# Designing a minibinder against a Streptomyces carrier domain

The target was a carrier domain-containing protein from Streptomyces.

Target sequence: MSLTVTEADPRLIRNGCPFREAVRTPLERSEITEKVRKNVGALLNSPTDFPETDLLSAHGLDSLTSVQLTLYLEDEFGVLFEDDELSIENFATLESIVGLLDKKVEE

Starting binder: QSERRKREIRRAAEKADEELKALVRERGITTPDELRDAMIEVVEKHHPEVVARVRALVEMLLADHPDITVRQLRRGFKLIMAGLLQ

A model of the two together, with the target as the first chain:
Amino acid sequence: MSLTVTEADPRLIRNGCPFREAVRTPLERSEITEKVRKNVGALLNSPTDFPETDLLSAHGLDSLTSVQLTLYLEDEFGVLFEDDELSIENFATLESIVGLLDKKVEE
Amino acid sequence: QSERRKREIRRAAEKADEELKALVRERGITTPDELRDAMIEVVEKHHPEVVARVRALVEMLLADHPDITVRQLRRGFKLIMAGLLQ
């Protein structure tokens, strides 16, 4: 007994496919965190397995790398940060950055 | 690092950002080079002690990111000021 395959045609799979909004489901928070750690690590040239609540400035993030981080994250997540989102508080920690991105990715 | 110092830095960065936005609007700034010059003007007026550092930082951004937009660079100004005024 084979499984029932509704509309095996590749075009029919798009029936749900192009709107496979399932493909567009929000990223898991843990996946967002992993991508943020990768980008921060590239800028710091060091491991980023420190707690999400640590101040990034204590780990070497400075003014230049903070601005570069905003560019990297816009590219990575396909988002555009607004003026009021680029604040000291929002970019102080991995936790705050991930929280901001979690919200923006769901838009 | 007290909450008072953090608030003072935030206010200074926000004030500089508001002045920059006003210059962008008044002058019709549309290029990163024009924006850099406006940033330097604002910094020179209010925080001359960091003007050389702001210039160096902005010039590195322009060199390292030749496709940076005016919007991207202008949005970074608050972060730049907050970091350099510490």

Every structure and outcome described here was computed rather than measured.

## 1. I80→A

Under I80→A, predicted binding was worse, so the starting design remained the parent, the design on which the next variant was built. In binder helix 4, I80 had rested against target V67, whereas alanine only grazed V67 and S63. Binder H65 also lost its hydrogen bond to target Q68. A methyl group was probably too small to cover this hydrophobic spot.

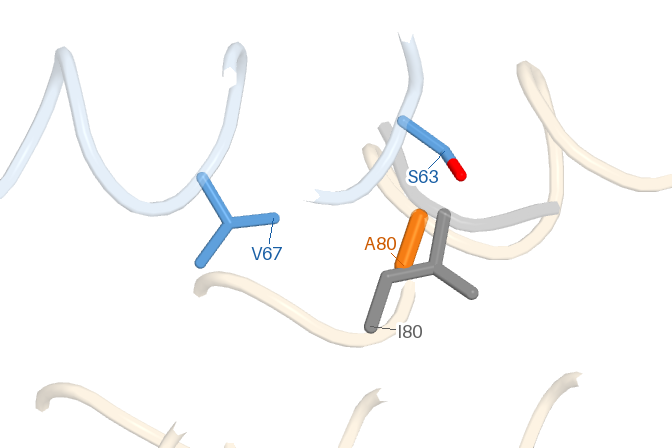
I80→A beside target S63 and V67, with the old side chain gray, the new one orange and target residues blue. Only one of the repeated predictions is pictured each time, with dashes for its possible hydrogen bonds; the text follows the consensus of the predictions, so the two can differ.

## 2. R10→E

With R10→E, engagement with the target was predicted to be preserved. The helix 1 arginine had only brushed target E89, and glutamate leaned on target I88 instead. Charge here seemed to matter little, and the swap was not kept.

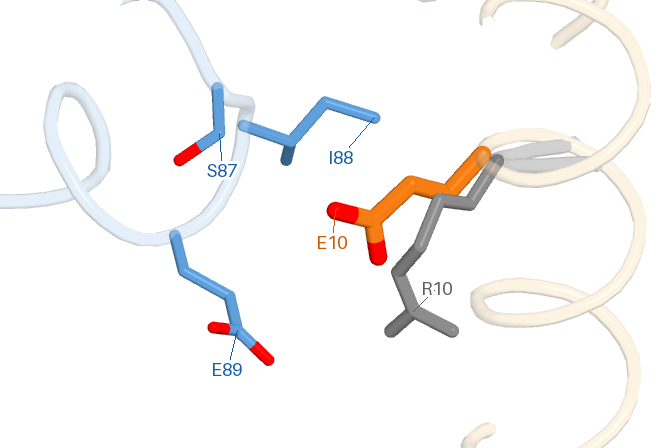
R10→E near target S87, I88 and E89.

## 3. L61→W and R71→S

Relative to the parent, L61→W with R71→S greatly weakened the modelled association. Binder L61, in helix 3, had nestled against target L64 and V67, while R71, in helix 4, formed a salt bridge with target E82. The variant could not be placed reliably, so crowding by tryptophan and loss of the charge pair are only possible explanations. The parent stayed.

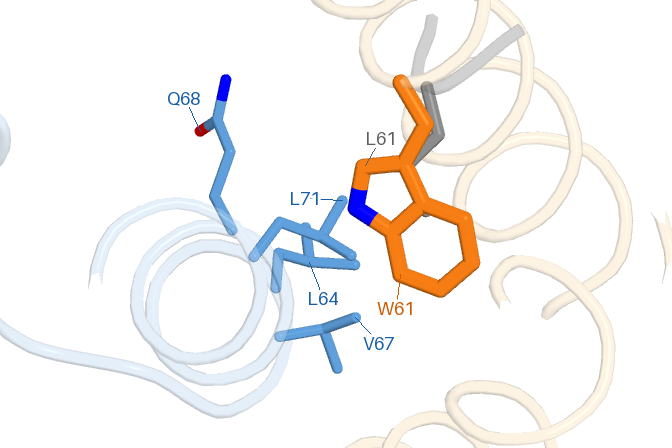
L61→W among target L64, V67, Q68 and L71.

## 4. L61→M, D64→P and R71→M

L61→M, D64→P and R71→M sent predicted binding far below the parent's, and were discarded. Binder L61 and R71 were again replaced, along with D64, which had skimmed target Q68. Proline may have disrupted helix 3, but no trustworthy bound arrangement emerged, and no single swap can be blamed.

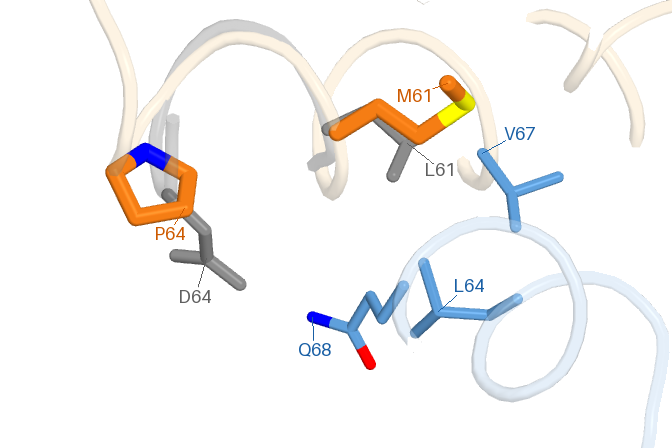
L61→M and D64→P laid onto the parent's pose, near target L64, V67 and Q68.

## 5. D17→M and M60→Q

Under D17→M and M60→Q, predicted binding was better, making this the new parent. In helix 1, D17 had lacked a steady partner, while methionine reached target D83. In helix 3, glutamine lay against target L64 as M60 had. The added contact, or removing a negative charge near an acidic patch, may have helped, though neither swap was tested alone.

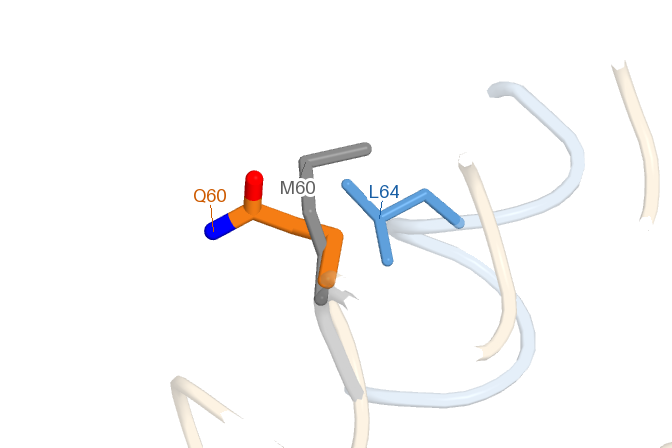
M60→Q beside target L64.

## 6. R75→V, G76→I and L79→S

Once the binder took on R75→V, G76→I and L79→S, its modelled engagement was severely impaired. All three lay in helix 4. Valine retained contact with target L86 but gave up arginine's salt bridge to target E74. Serine lost most of L79's packing against target L86 and S87, while isoleucine pressed on target V67, which glycine had hardly reached.

Binder L57, Q60 and H65 also lost contacts, suggesting that the binder sat differently. None of the swaps was kept.

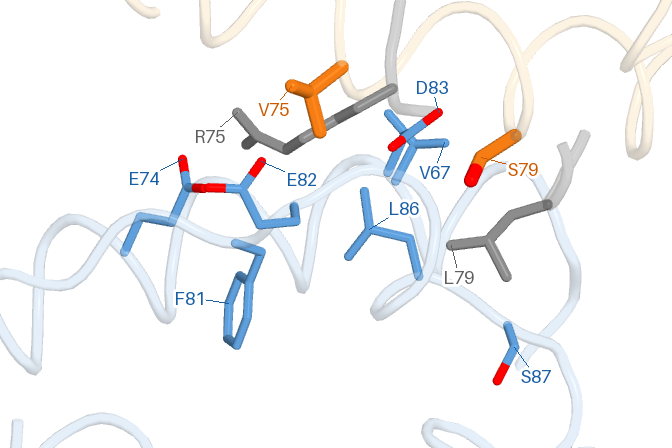
R75→V and L79→S with target V67, E74, E82, D83, L86 and S87.

## 7. D64→E, H65→R and R71→G

Compared with the parent, D64→E, H65→R and R71→G weakened the predicted association and were dropped. Glutamate gained a hydrogen bond to target Q68, while in the adjoining loop arginine traded histidine's bond to that residue for a salt bridge with target D75. Glycine surrendered R71's links to target E74, E82 and the F81 backbone. The new polar contacts apparently did not repay the losses.

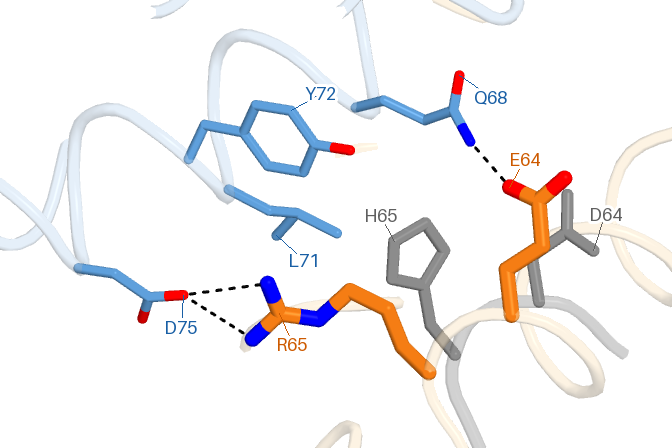
H65→R and D64→E near target Q68, L71, Y72 and D75.

## 8. L57→F and D64→N

L57→F and D64→N brought computed binding sharply down, leaving the parent in place. In helix 3, leucine had touched target S63 and L64, but phenylalanine met target L64 and V67. Asparagine, like aspartate, only skirted target Q68, and binder H65 lost its hold on that residue. The bulky ring may have nudged the helix out of position.

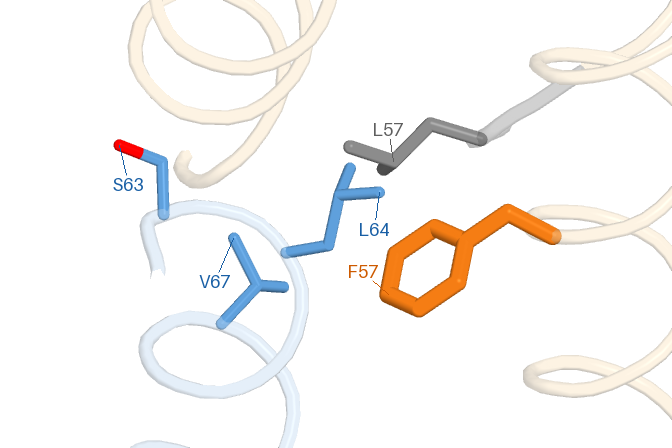
L57→F beside target S63, L64 and V67.

## 9. L57→V

Under L57→V, predicted binding improved, and the variant became the parent. Valine kept leucine's contacts with target S63 and L64. Meanwhile, binder D64 gained a hydrogen bond to target Q68, and binder L84 settled against target S63. Together with the phenylalanine variant, this suggests that a smaller side chain here let other residues approach more closely.

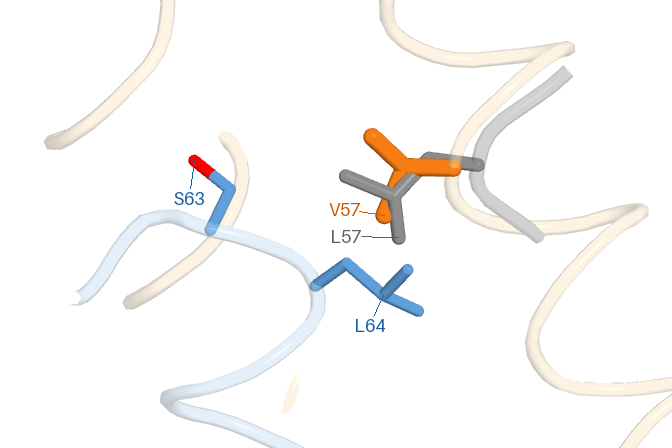
L57→V beside target S63 and L64.

## 10. R10→Q

With R10→Q, the binder's expected engagement was preserved. In this parent, R10 formed a salt bridge with target E89, which glutamine exchanged for contact with target I88. The bridge appeared dispensable, as surface charge pairs often are. The parent was retained.

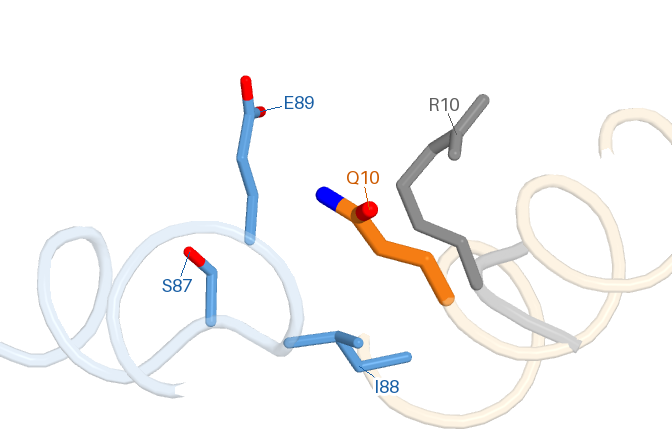
R10→Q near target S87, I88 and E89.

## 11. M17→T, R75→K and K78→F

Relative to the parent, M17→T, R75→K and K78→F strengthened the modelled association, and all were carried forward. In helix 4, K78 had made only glancing contacts, whereas phenylalanine spread across target L86, S87 and I88, a largely hydrophobic loop segment suited to an aromatic ring.

Binder K75 replaced arginine's salt bridge to target E74 with one to E82, and hydrogen-bonded to the target's F81 backbone. Threonine gave up methionine's contact with target D83. The helix 4 changes plausibly drove the gain, but their contributions were not separated.

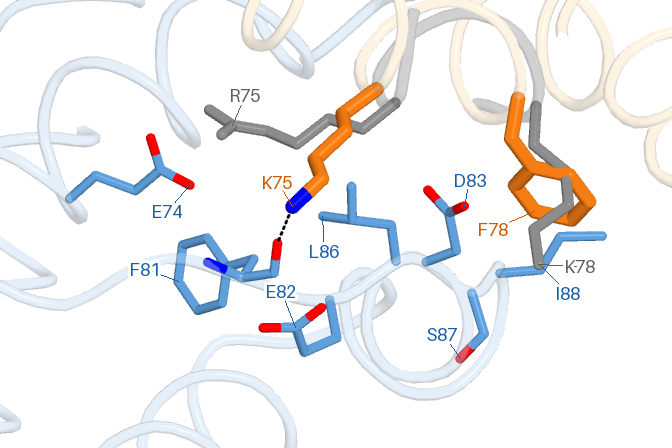
R75→K and K78→F with target E74, F81, E82, L86, S87 and I88.

## 12. K6→L and H65→F

K6→L and H65→F left predicted binding flat, and neither was adopted. In helix 1, leucine reached target I88, where lysine had made no lasting contact. Phenylalanine added contact with target Y72 but could not supply histidine's hydrogen bond to target Q68. Either both swaps mattered little, or a gain cancelled a loss.

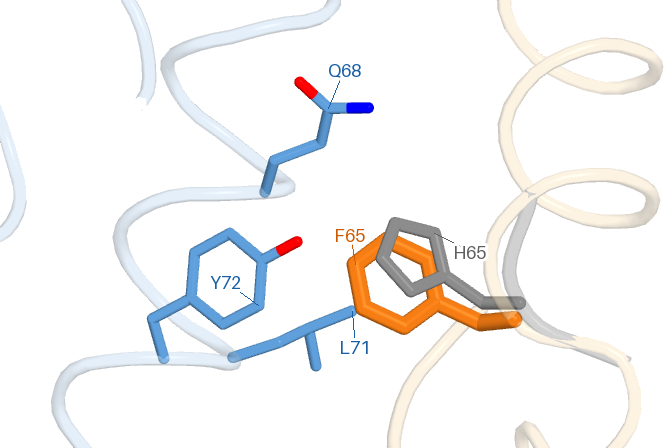
H65→F beside target Q68, L71 and Y72.

## 13. D64→R and H65→F

Under D64→R and H65→F, computed binding was much worse, so the parent stayed. Both original residues had hydrogen-bonded to target Q68, and neither replacement did. Arginine merely brushed the target, while phenylalanine lay against its Q68, L71 and Y72. Binder K75 also lost its bridge to target E82. Extra packing seemed a poor substitute for these polar links.

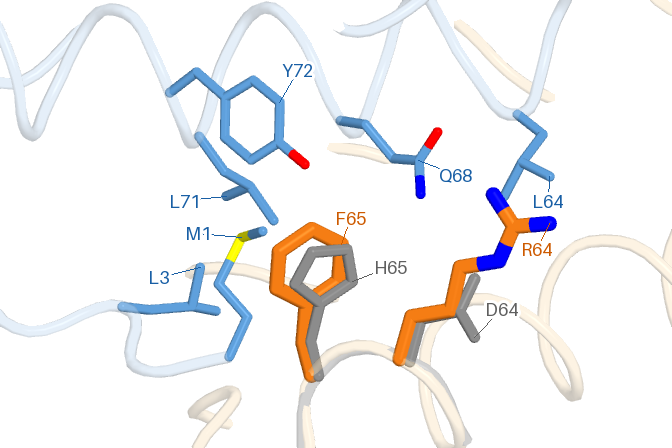
H65→F and D64→R near target L64, Q68, L71 and Y72.

## 14. T17→M and E19→D

When the binder took on T17→M and E19→D, its predicted engagement was impaired, and both helix 1 swaps were dropped. Methionine gained only a faint touch on target D83, and position 19 had no steady partner either way. Binder K75's bridge to target E82 disappeared, but the local contacts do not explain the result. Since methionine had featured in an earlier improvement, aspartate's poor helix-forming tendency is one suspect.

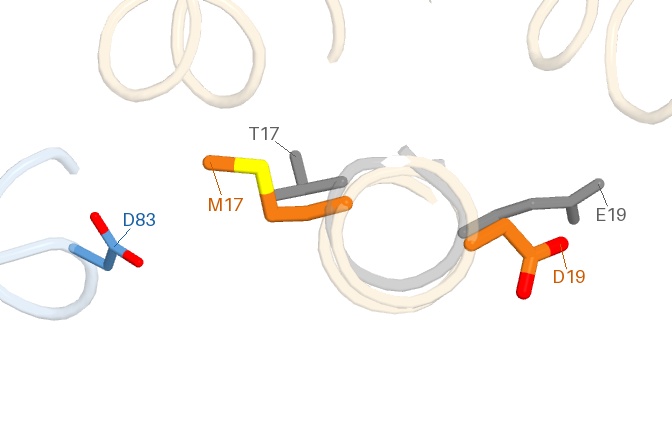
T17→M and E19→D with target D83.

## 15. H65→F

Against the parent, H65→F alone greatly weakened the predicted association and was rejected. The ring again gained target Y72 at the cost of the hydrogen bond to Q68. Farther away, binder K75 switched its salt bridge from target E82 to E74, and binder F78 lost target I88.

This clarified variant 12, which differed only by K6→L. That leucine apparently offset the damage, perhaps by covering target I88.

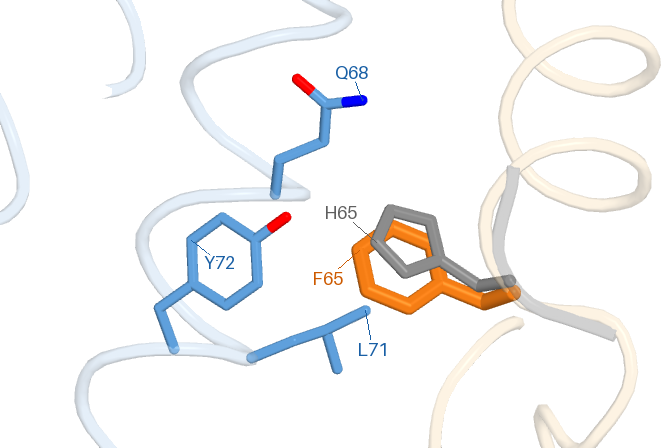
H65→F with target Q68, L71 and Y72.

## 16. R10→Q and F77→M

R10→Q and F77→M kept modelled binding level with the parent, which was retained. Glutamine exchanged the salt bridge to target E89 for contact with target S87 and a hydrogen bond to the I88 backbone, seemingly an even trade. Position 77, in binder helix 4, made no consistent target contact with either side chain.

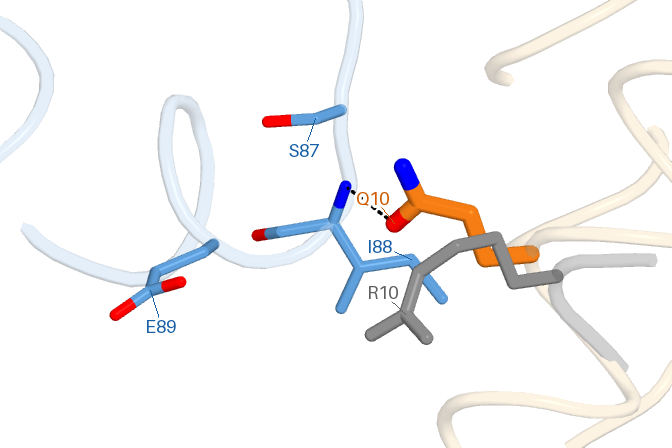
R10→Q beside target S87, I88 and E89.

## 17. R74→S, K75→W and F78→H

Under R74→S, K75→W and F78→H, predicted binding was far worse, and these helix 4 swaps were discarded. Serine lost the salt bridge to target D83. Tryptophan lodged against target T70, L86 and F91 but forfeited lysine's bonds to target F81 and E82. Histidine kept only a trace of phenylalanine's packing, at target L86. Losing charge pairing and hydrophobic cover together probably loosened the hold on this loop.

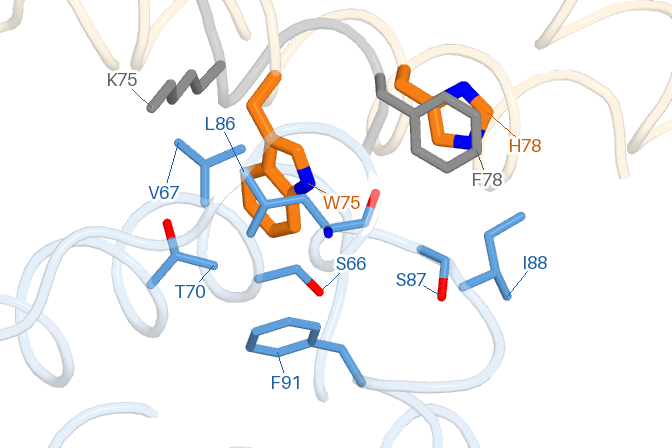
K75→W and F78→H among target T70, L86, S87, I88 and F91.

## What this target wants from a binder

The best design was variant 11, predicted to bind far better than the start, with a confidently modelled interface. Its net changes were D17→T, L57→V, M60→Q, R75→K and K78→F.

Final binder: QSERRKREIRRAAEKATEELKALVRERGITTPDELRDAMIEVVEKHHPEVVARVRAVVEQLLADHPDITVRQLRKGFFLIMAGLLQ

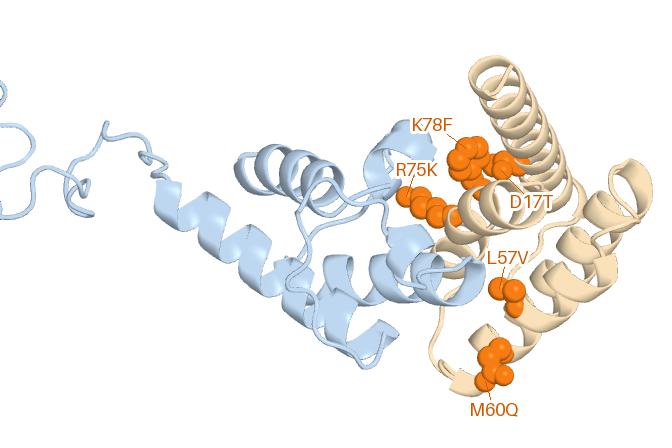
The final complex, with the target pale blue, the binder pale orange and side chains that differ from the start as orange spheres.

Along the target's helical S63, L64 and V67, the predictions favor aliphatic side chains of the right size: binder V57, L61 and I80. Beside them, target Q68 is best served by hydrogen-bonding partners, here binder D64 and H65.

Around the target's acidic E82 and D83, the models favor positive charge, supplied by binder K75, R74 and K21. The neighboring target stretch from L86 to I88 suits hydrophobic cover from binder F78, L79 and A82. Binder position 10 tolerated positive, neutral and negative side chains.

The clearest swaps to avoid in the binder are I80→A and H65→F, each of which lowered predicted binding on its own. The predictions also argue against large rings at 57, 61 or 75, proline at 64, and replacing R71 or stripping helix 4 of its other positive charges, though that evidence comes only from combined swaps.